Redesigning a nanobody against UPF0235 protein HXX20_03165

The target was UPF0235 protein HXX20_03165 from unclassified Chloroflexota: MMNEDVIQADSGGVTLKVRVAPRSAKNGVAGLVEGALKITLTAPPVDGAANEALIETLAKLCRLRKSDITILSGHTARQKRVRLAGANLEKVKKALGLN

The starting nanobody, numbered sequentially along its chain: EVQLVESGGGLVQAGGSLRLSCAASGRTDSSLPNGWFRQAPGKERTFVARIYSGDGSTYYADSVKGRFTISRDNAKNTVYLQMNSLKPEDTAIYYCAAWFIYPDGGREPYWGQGTQVTVSS

Predicted complex (target, then binder):
């Protein structure tokens, strides 16, 4: 049940609910916070830098191109919805520790 | 940073059983714990058991396989370790763990303060 709010799939890919923690010591996945996948970023909390770091971090984690990843909402907020175009649900779950 | 809180430790005779519990405690950060580690006096912390959040798959260290069972209550965000047929070598501080996942796929556990388990002969 918790995973349904965090990760959803449709015919075109996967959508994630994430919560970013910028200015952290390392990039990666740090579990769940308030129904969102917590992603730590070393980048500063300036929206452009943090958003680019988020896209790059997810691309590496899920083995996607940056062009496959779009922030759907929350561009200026810690909590964001992110689209992984063409991604497979079960592979993304495994990569992000949601399996 | 997530605070994980272990409980259920204690003193038990060999052959006995204990059930450990672990919950995320803390204000706004609630990470789902998904594993257990242990540290005997003077030794390095070692892996005991892991449960994956999605499909509930489990994995155990060889030294506990068949005796320990990890389980999870998703409604309570709580992970348990049922320890049966305890032996003196199971004596350790037990830590529940959550995983940090690096972009290259590497995984690093983090854990709370631990709960002491002592198994006497």
């Amino acid at each position: 049940m918790m995973n349904e709010d965090v990760i959803q799939a449709d015919s075109g890919g996967v959508t994630l609910k994430v919560r970013v923690a910028p200015r952290s010591a390392k990039n990666g996945v740090a579990g769940l916070v308030e129904g969102a996948l917590k992603i730590t970023l070393t980048a500063p909390p300036v929206d452009g830098a943090a958003n680019e770091a988020l896209i790059e971090t997810l691309a590496k984690l899920c083995r996607l191109r940056k062009s496959d990843i779009t922030i759907l909402s929350g561009h200026t907020a810690r909590q964001k919805r992110v689209r992984l175009a063409g991604a497979n649900l079960e592979k993304v779950k495994k990569a992000l520790g949601l399996n | 940073e997530v605070q994980l809180v272990e409980s259920g430790g204690g003193l038990v005779q060999a052959g006995g059983s204990l059930r450990l519990s672990c919950a995320a405690s803390g204000r706004t950060d609630s990470s789902l714990p998904n594993g257990w580690f242990r540290q005997a006096p003077g030794k390095e912390r070692t892996f005991v058991a892991r449960i994956y959040s999605g499909d509930g798959s489990t994995y155990y260290a060889d030294s506990v396989k068949g005796r320990f069972t990890i389980s999870r209550d998703n409604a309570k965000n709580t992970v348990y370790l049922q320890m049966n047929s305890l032996k003196p070598e199971d004596t350790a501080i037990y830590y529940c763990a959550a995983w940090f996942i690096y972009p290259d796929g590497g995984r690093e556990p983090y854990w709370g303060q631990g709960t002491q388990v002592t198994v006497s002969s």

All structures were computed, and every outcome is a prediction drawn from them, not a measurement.

Round 1 made two CDR2 replacements, S53G and D55E. S53 had hydrogen-bonded to the backbone of target G97 and N99, while D55 had no steady contact. Predicted affinity increased, and both were carried forward. Glycine only grazed the target, but E55 formed a salt bridge with target K93, plausibly through glutamate's longer reach.

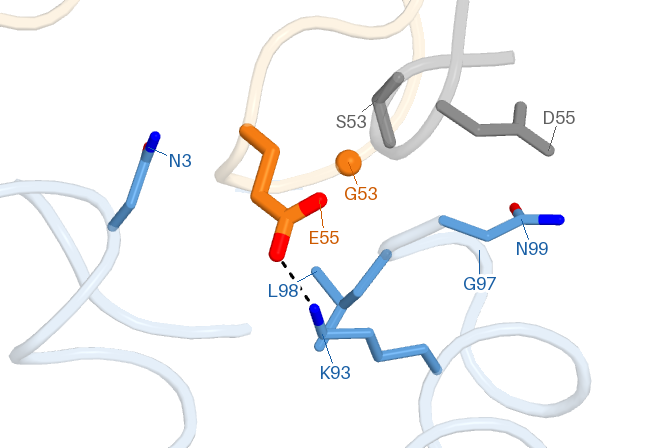
S53G and D55E near target K93 and G97 to N99, with old side chains gray, new ones orange and target residues blue. In every panel, a dashed line is a polar contact in that particular model; the text follows the consensus of the predictions, so the two can differ.

Round 2 combined P33F in CDR1 with Y52F. P33 had no lasting contact, and Y52 brushed target G97 and N99. The pair was predicted to be severely damaging. No reliable pose emerged, so contacts could not explain the loss.

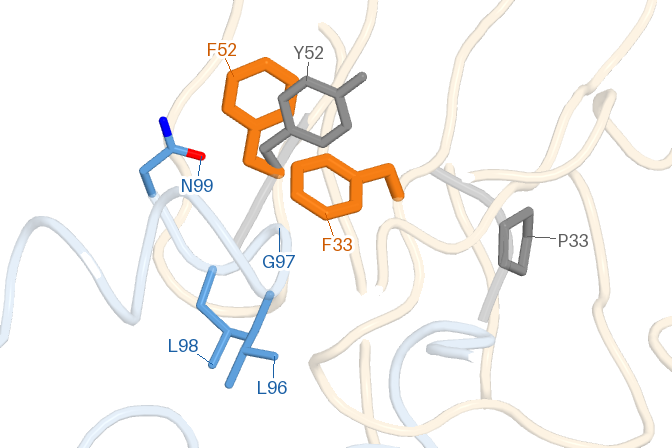
P33F and Y52F, laid onto the earlier pose, near target L96 to N99.

Round 3 paired Y52F with P103A in CDR3, where proline rested against target N27 and K60. This variant was predicted to bind worse than the best design so far. Its pose was also uncertain, leaving the cause open.

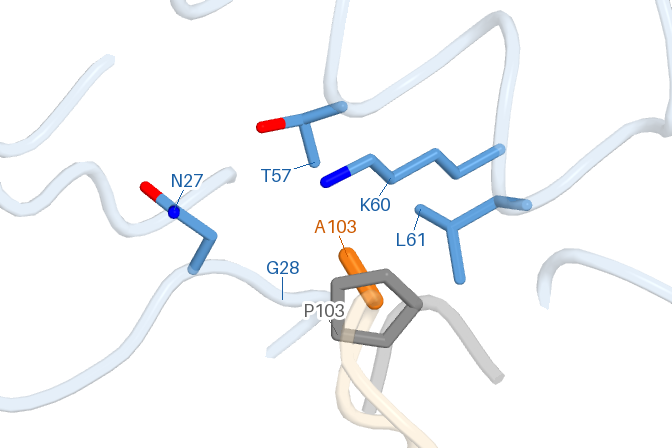
P103A near target N27, K60 and L61.

Round 4 tried P103A with P109Y, at a position without steady contact. The modelled interface improved, and both replacements were kept. In a shifted pose, A103 retained the packing and made backbone hydrogen bonds with target N27 and L61, while binder D29 gained a salt bridge to target K38. Unlike proline, alanine has a backbone NH to donate, which may have helped. However, P103A had not sufficed in round 3, so Y109 may have mattered despite lacking steady contact.

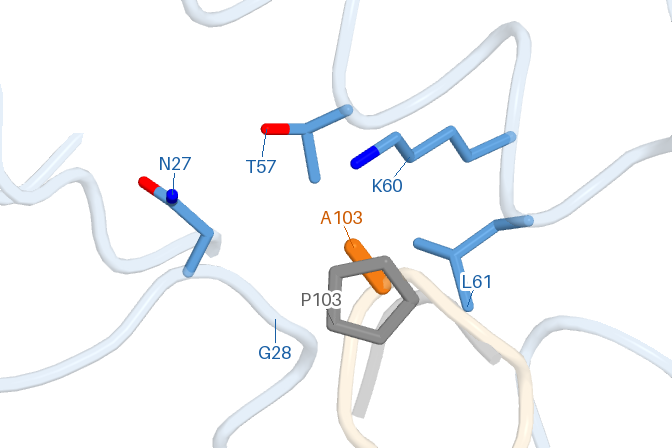
P103A beside target N27, G28, K60 and L61.

Round 5 introduced S57G and D104F. S57 lay against target M1 and M2, whereas D104 had no stable partner. Predicted affinity decreased. Neither new residue engaged the target, and the pose moved, costing binder S31 its hydrogen bonds to the target strand at A30 and L32, a likely source of the loss.

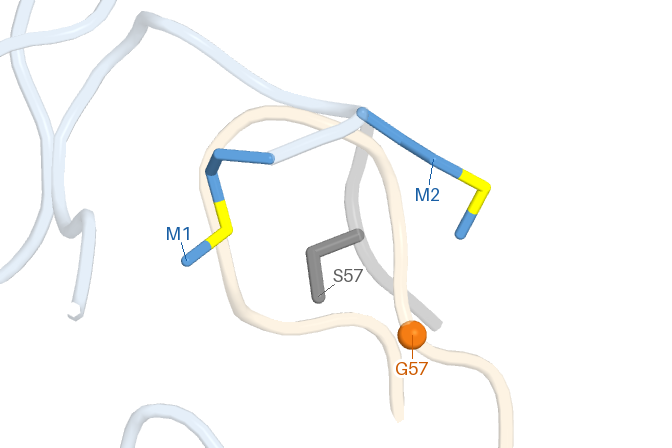
S57G near target M1 and M2.

Round 6 tested E55D and Y102N. E55 no longer held a steady contact, and Y102 packed against target K26. The variant was predicted to bind far more weakly. Without a dependable pose, one could only suspect that asparagine was a poor substitute for a ring lying against lysine's hydrocarbon chain.

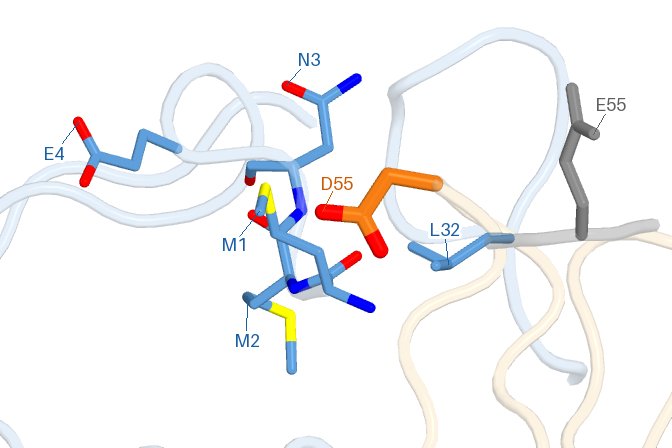
E55D, laid onto the earlier pose, near target M1 to E4 and L32.

Round 7 made D29S and F100Y. D29 paired with target K38, and F100 covered target K26 through A30 and T40. The modelled interface deteriorated. Y100 added hydrogen bonds to target T40 and the backbone of K26 through G28, but S29 kept only a backbone bond to K38, and binder S31 lost its backbone pairing with target L32. The gains apparently did not repay these losses.

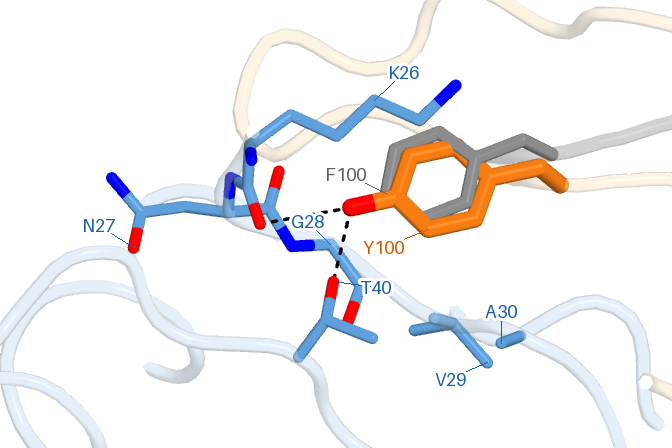
F100Y against target K26 to A30 and T40.

Round 8 combined S57V and Y102R, replacing the residues that packed on target M1 and M2 and on target K26, respectively. Predicted affinity fell sharply. The pose shifted, V57 made no steady contact, and R102 merely skimmed target N27, G28 and L61. As with asparagine, losing the ring may have hurt, and a positive charge would be an awkward neighbor for K26.

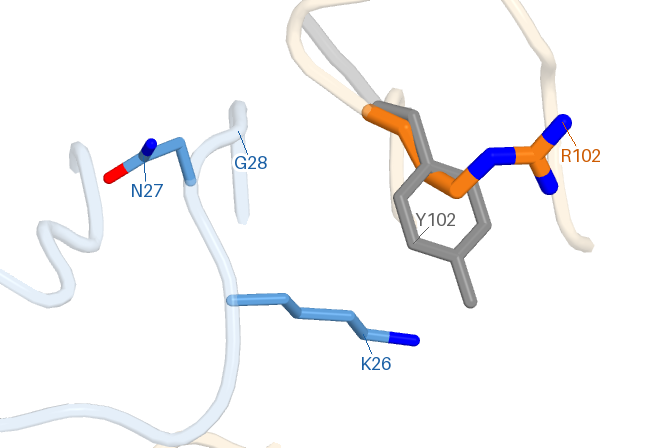
Y102R near target K26, N27 and G28.

Round 9 introduced R50E and Y59G. R50 hydrogen-bonded to the backbone of target N99, which Y59 touched lightly. The design was predicted to bind worse. E50 still bonded to N99 and packed against it, and G59 stayed marginal. The cost may have arisen in CDR1, where S31 lost its backbone pairing and binder L32 left target A30.

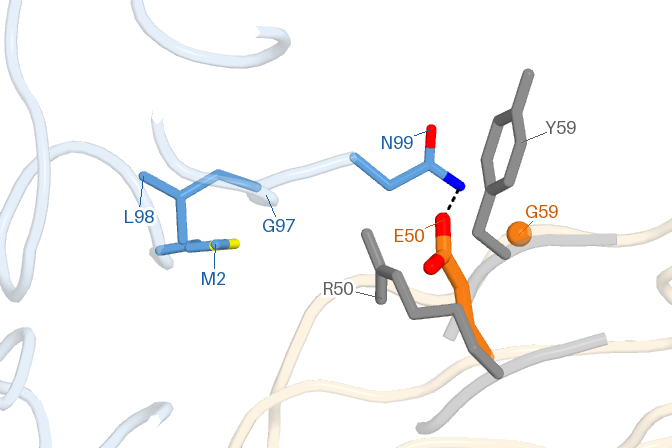
R50E and Y59G near target M2 and G97 to N99.

Round 10 paired P33T with R50Q. P33 grazed target A30 and G31, and R50 held the backbone of target N99. The modelled interface deteriorated greatly. T33 and Q50 bonded to the target backbone at A30 and L32, respectively, but in a different pose, with binder D29 and S31 diverted to target K26. Disrupting the earlier arrangement probably outweighed the new bonds.

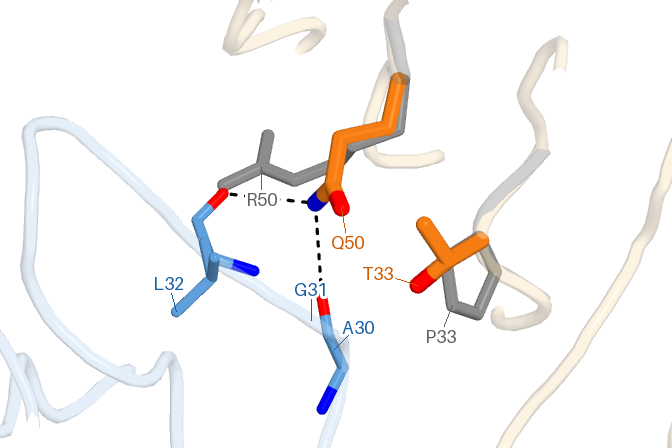
P33T and R50Q near target A30 to L32, with the old binder laid onto the new pose.

Round 11 tried L32I with F100Y. Binder L32 packed on target A30, and F100 covered its broad patch. The combination was predicted to be damaging. Y100 again added hydrogen bonds, but I32 made only glancing contacts, and the shifted pose lacked the salt bridge to target K38. Both Y100 variants lost S31's backbone pairing, hinting that the hydroxyl disturbed the fit, though neither isolated it.

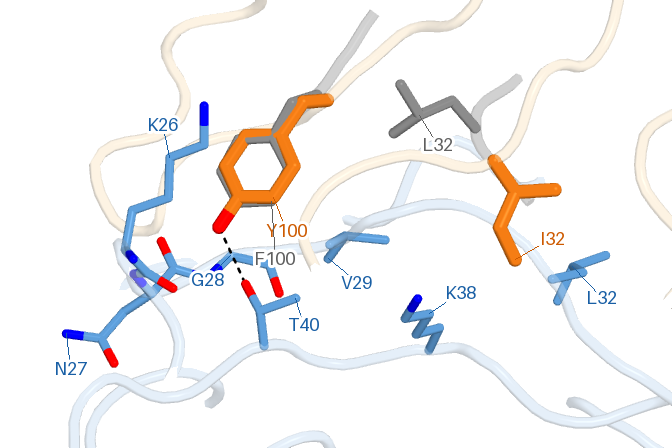
L32I and F100Y near target K26 to V29, L32, K38 and T40.

Round 12 made D29S and I101V. D29 supplied the salt bridge to target K38, while I101 packed on target V29 and paired with its backbone. Weaker binding was predicted. V101 preserved both interactions, but S29 scarcely reached K38. The missing charge pair was the likelier cause, although valine's smaller size could have contributed.

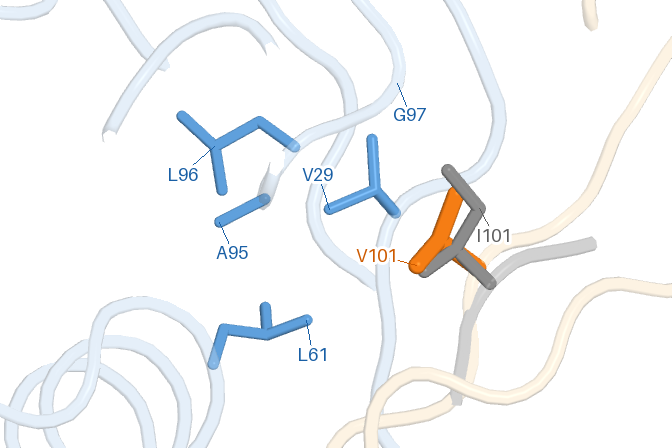
I101V near target V29, L61 and L96.

Round 13 combined N34I with Y52F. N34 had no steady contact. Y52 by now packed on target G31, L32, G97 and L98 and hydrogen-bonded to the backbone of L96 and G97. Predicted affinity increased greatly, and both replacements were carried forward. F52 gave up those bonds and nestled against target L32 and L98, suitable partners for a nonpolar ring. I34 had no steady contact but may have supported the loop from within. Since Y52F had appeared in two weaker variants, the gain probably depended on I34 or on the round 4 changes.

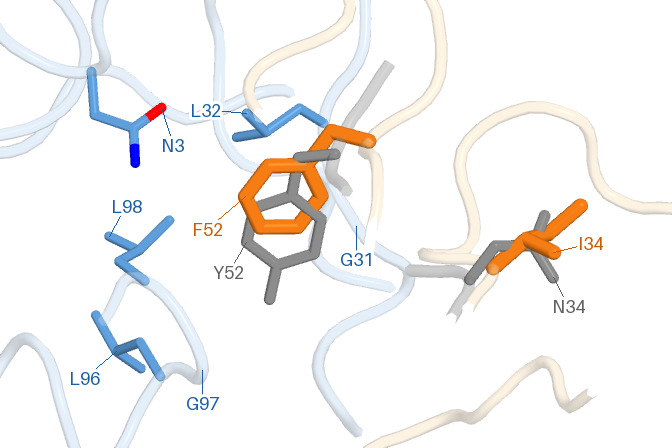
N34I and Y52F near target G31, L32 and L96 to L98.

Round 14 tested S31G and Y102F. S31 bonded to the backbone of target A30 and L32, and Y102 lay on target K26. The variant was predicted to bind more weakly than the new best design so far. F102 kept its packing and G31 its backbone pairing, but the bond to A30 vanished. Serine's hydroxyl was probably missed, though tyrosine's may have been too.

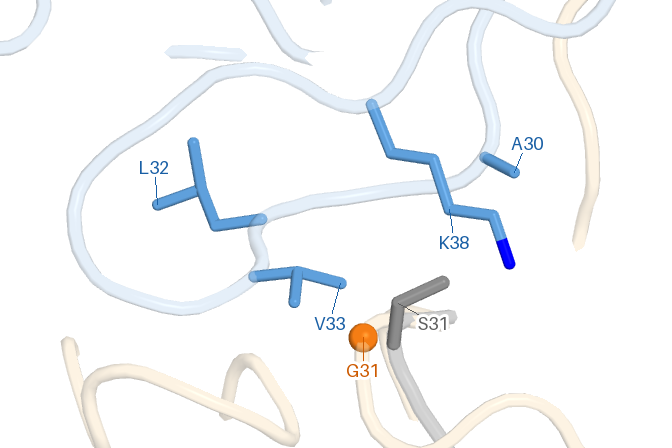
S31G near target A30, L32, V33 and K38.

Round 15 introduced P33I and G53M, where the old residues only brushed target G31 and L32, respectively. Predicted affinity decreased. Neither larger side chain found a steady partner. The pose shifted, stripping binder S31 and L32 of their contacts and bringing binder R27 near the like-charged target K26. Added bulk or loss of the proline may have reshaped the loops.

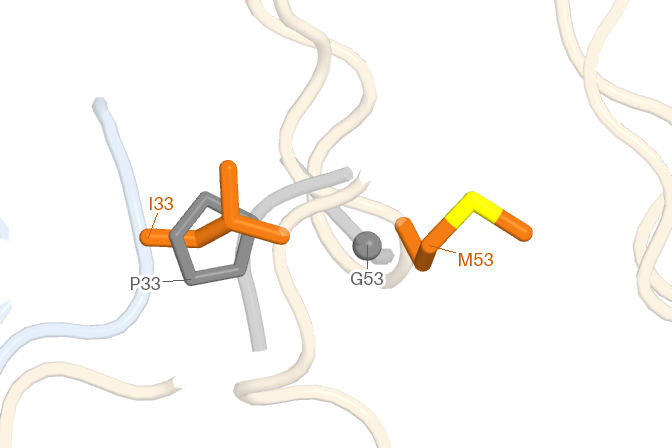
P33I and G53M, with the old binder laid onto the new pose and no target residue close enough to draw.

Round 16 made D29Y and S57T. D29 paired with target K38, and S57 lightly touched target M1 and N3. The pair was predicted to be highly damaging. Neither new residue held a contact. As with D29S, losing the salt bridge offered the simplest explanation.

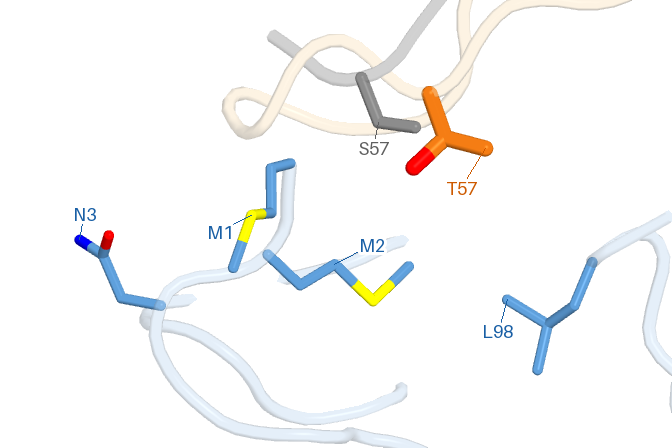
S57T near target M1 to N3 and L98.

The overall best design came from round 13. It carried N34I, Y52F, S53G, D55E, P103A and P109Y, had a confidently modelled interface, and was predicted to bind far more tightly than the start.

Its sequence was: EVQLVESGGGLVQAGGSLRLSCAASGRTDSSLPIGWFRQAPGKERTFVARIFGGEGSTYYADSVKGRFTISRDNAKNTVYLQMNSLKPEDTAIYYCAAWFIYADGGREYYWGQGTQVTVSS

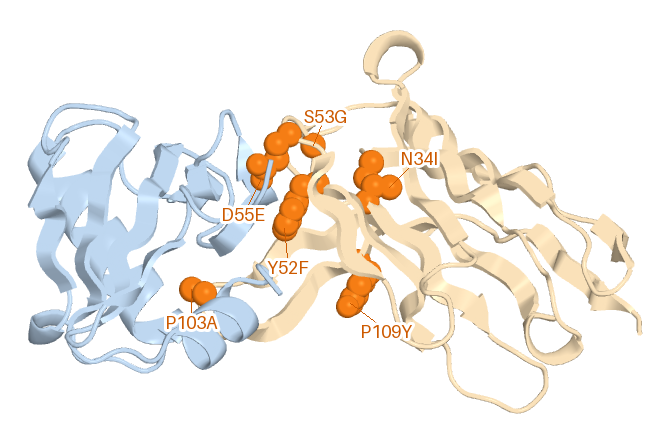
The final complex, with the target pale blue, the binder pale orange and the changed side chains as orange spheres.

The predictions favor a binder that grips the target's K26 to L32 stretch with two loops. In CDR3, F100 provides a broad nonpolar ring, I101 pairs with target V29, and a small A103 bonds through its backbone to target N27 and L61. Target K26 is met by the ring of Y102, the negative charge of E108 and a hydrogen bond from Y110. In CDR1, the preference is for acidic D29 opposite target K38, a small hydroxyl at S31, and leucine against target A30. In CDR2, F52 covers the target's leucines 32 and 98, best alongside I34, while R50 and Y59 hold target N99.

The predictions disfavor removing the charge at binder position 29, putting polar nonaromatic residues at 102, replacing P33, or gaining hydrogen bonds at the expense of CDR1's hold on the target strand. Because replacements came in pairs, each single-position preference remains an inference.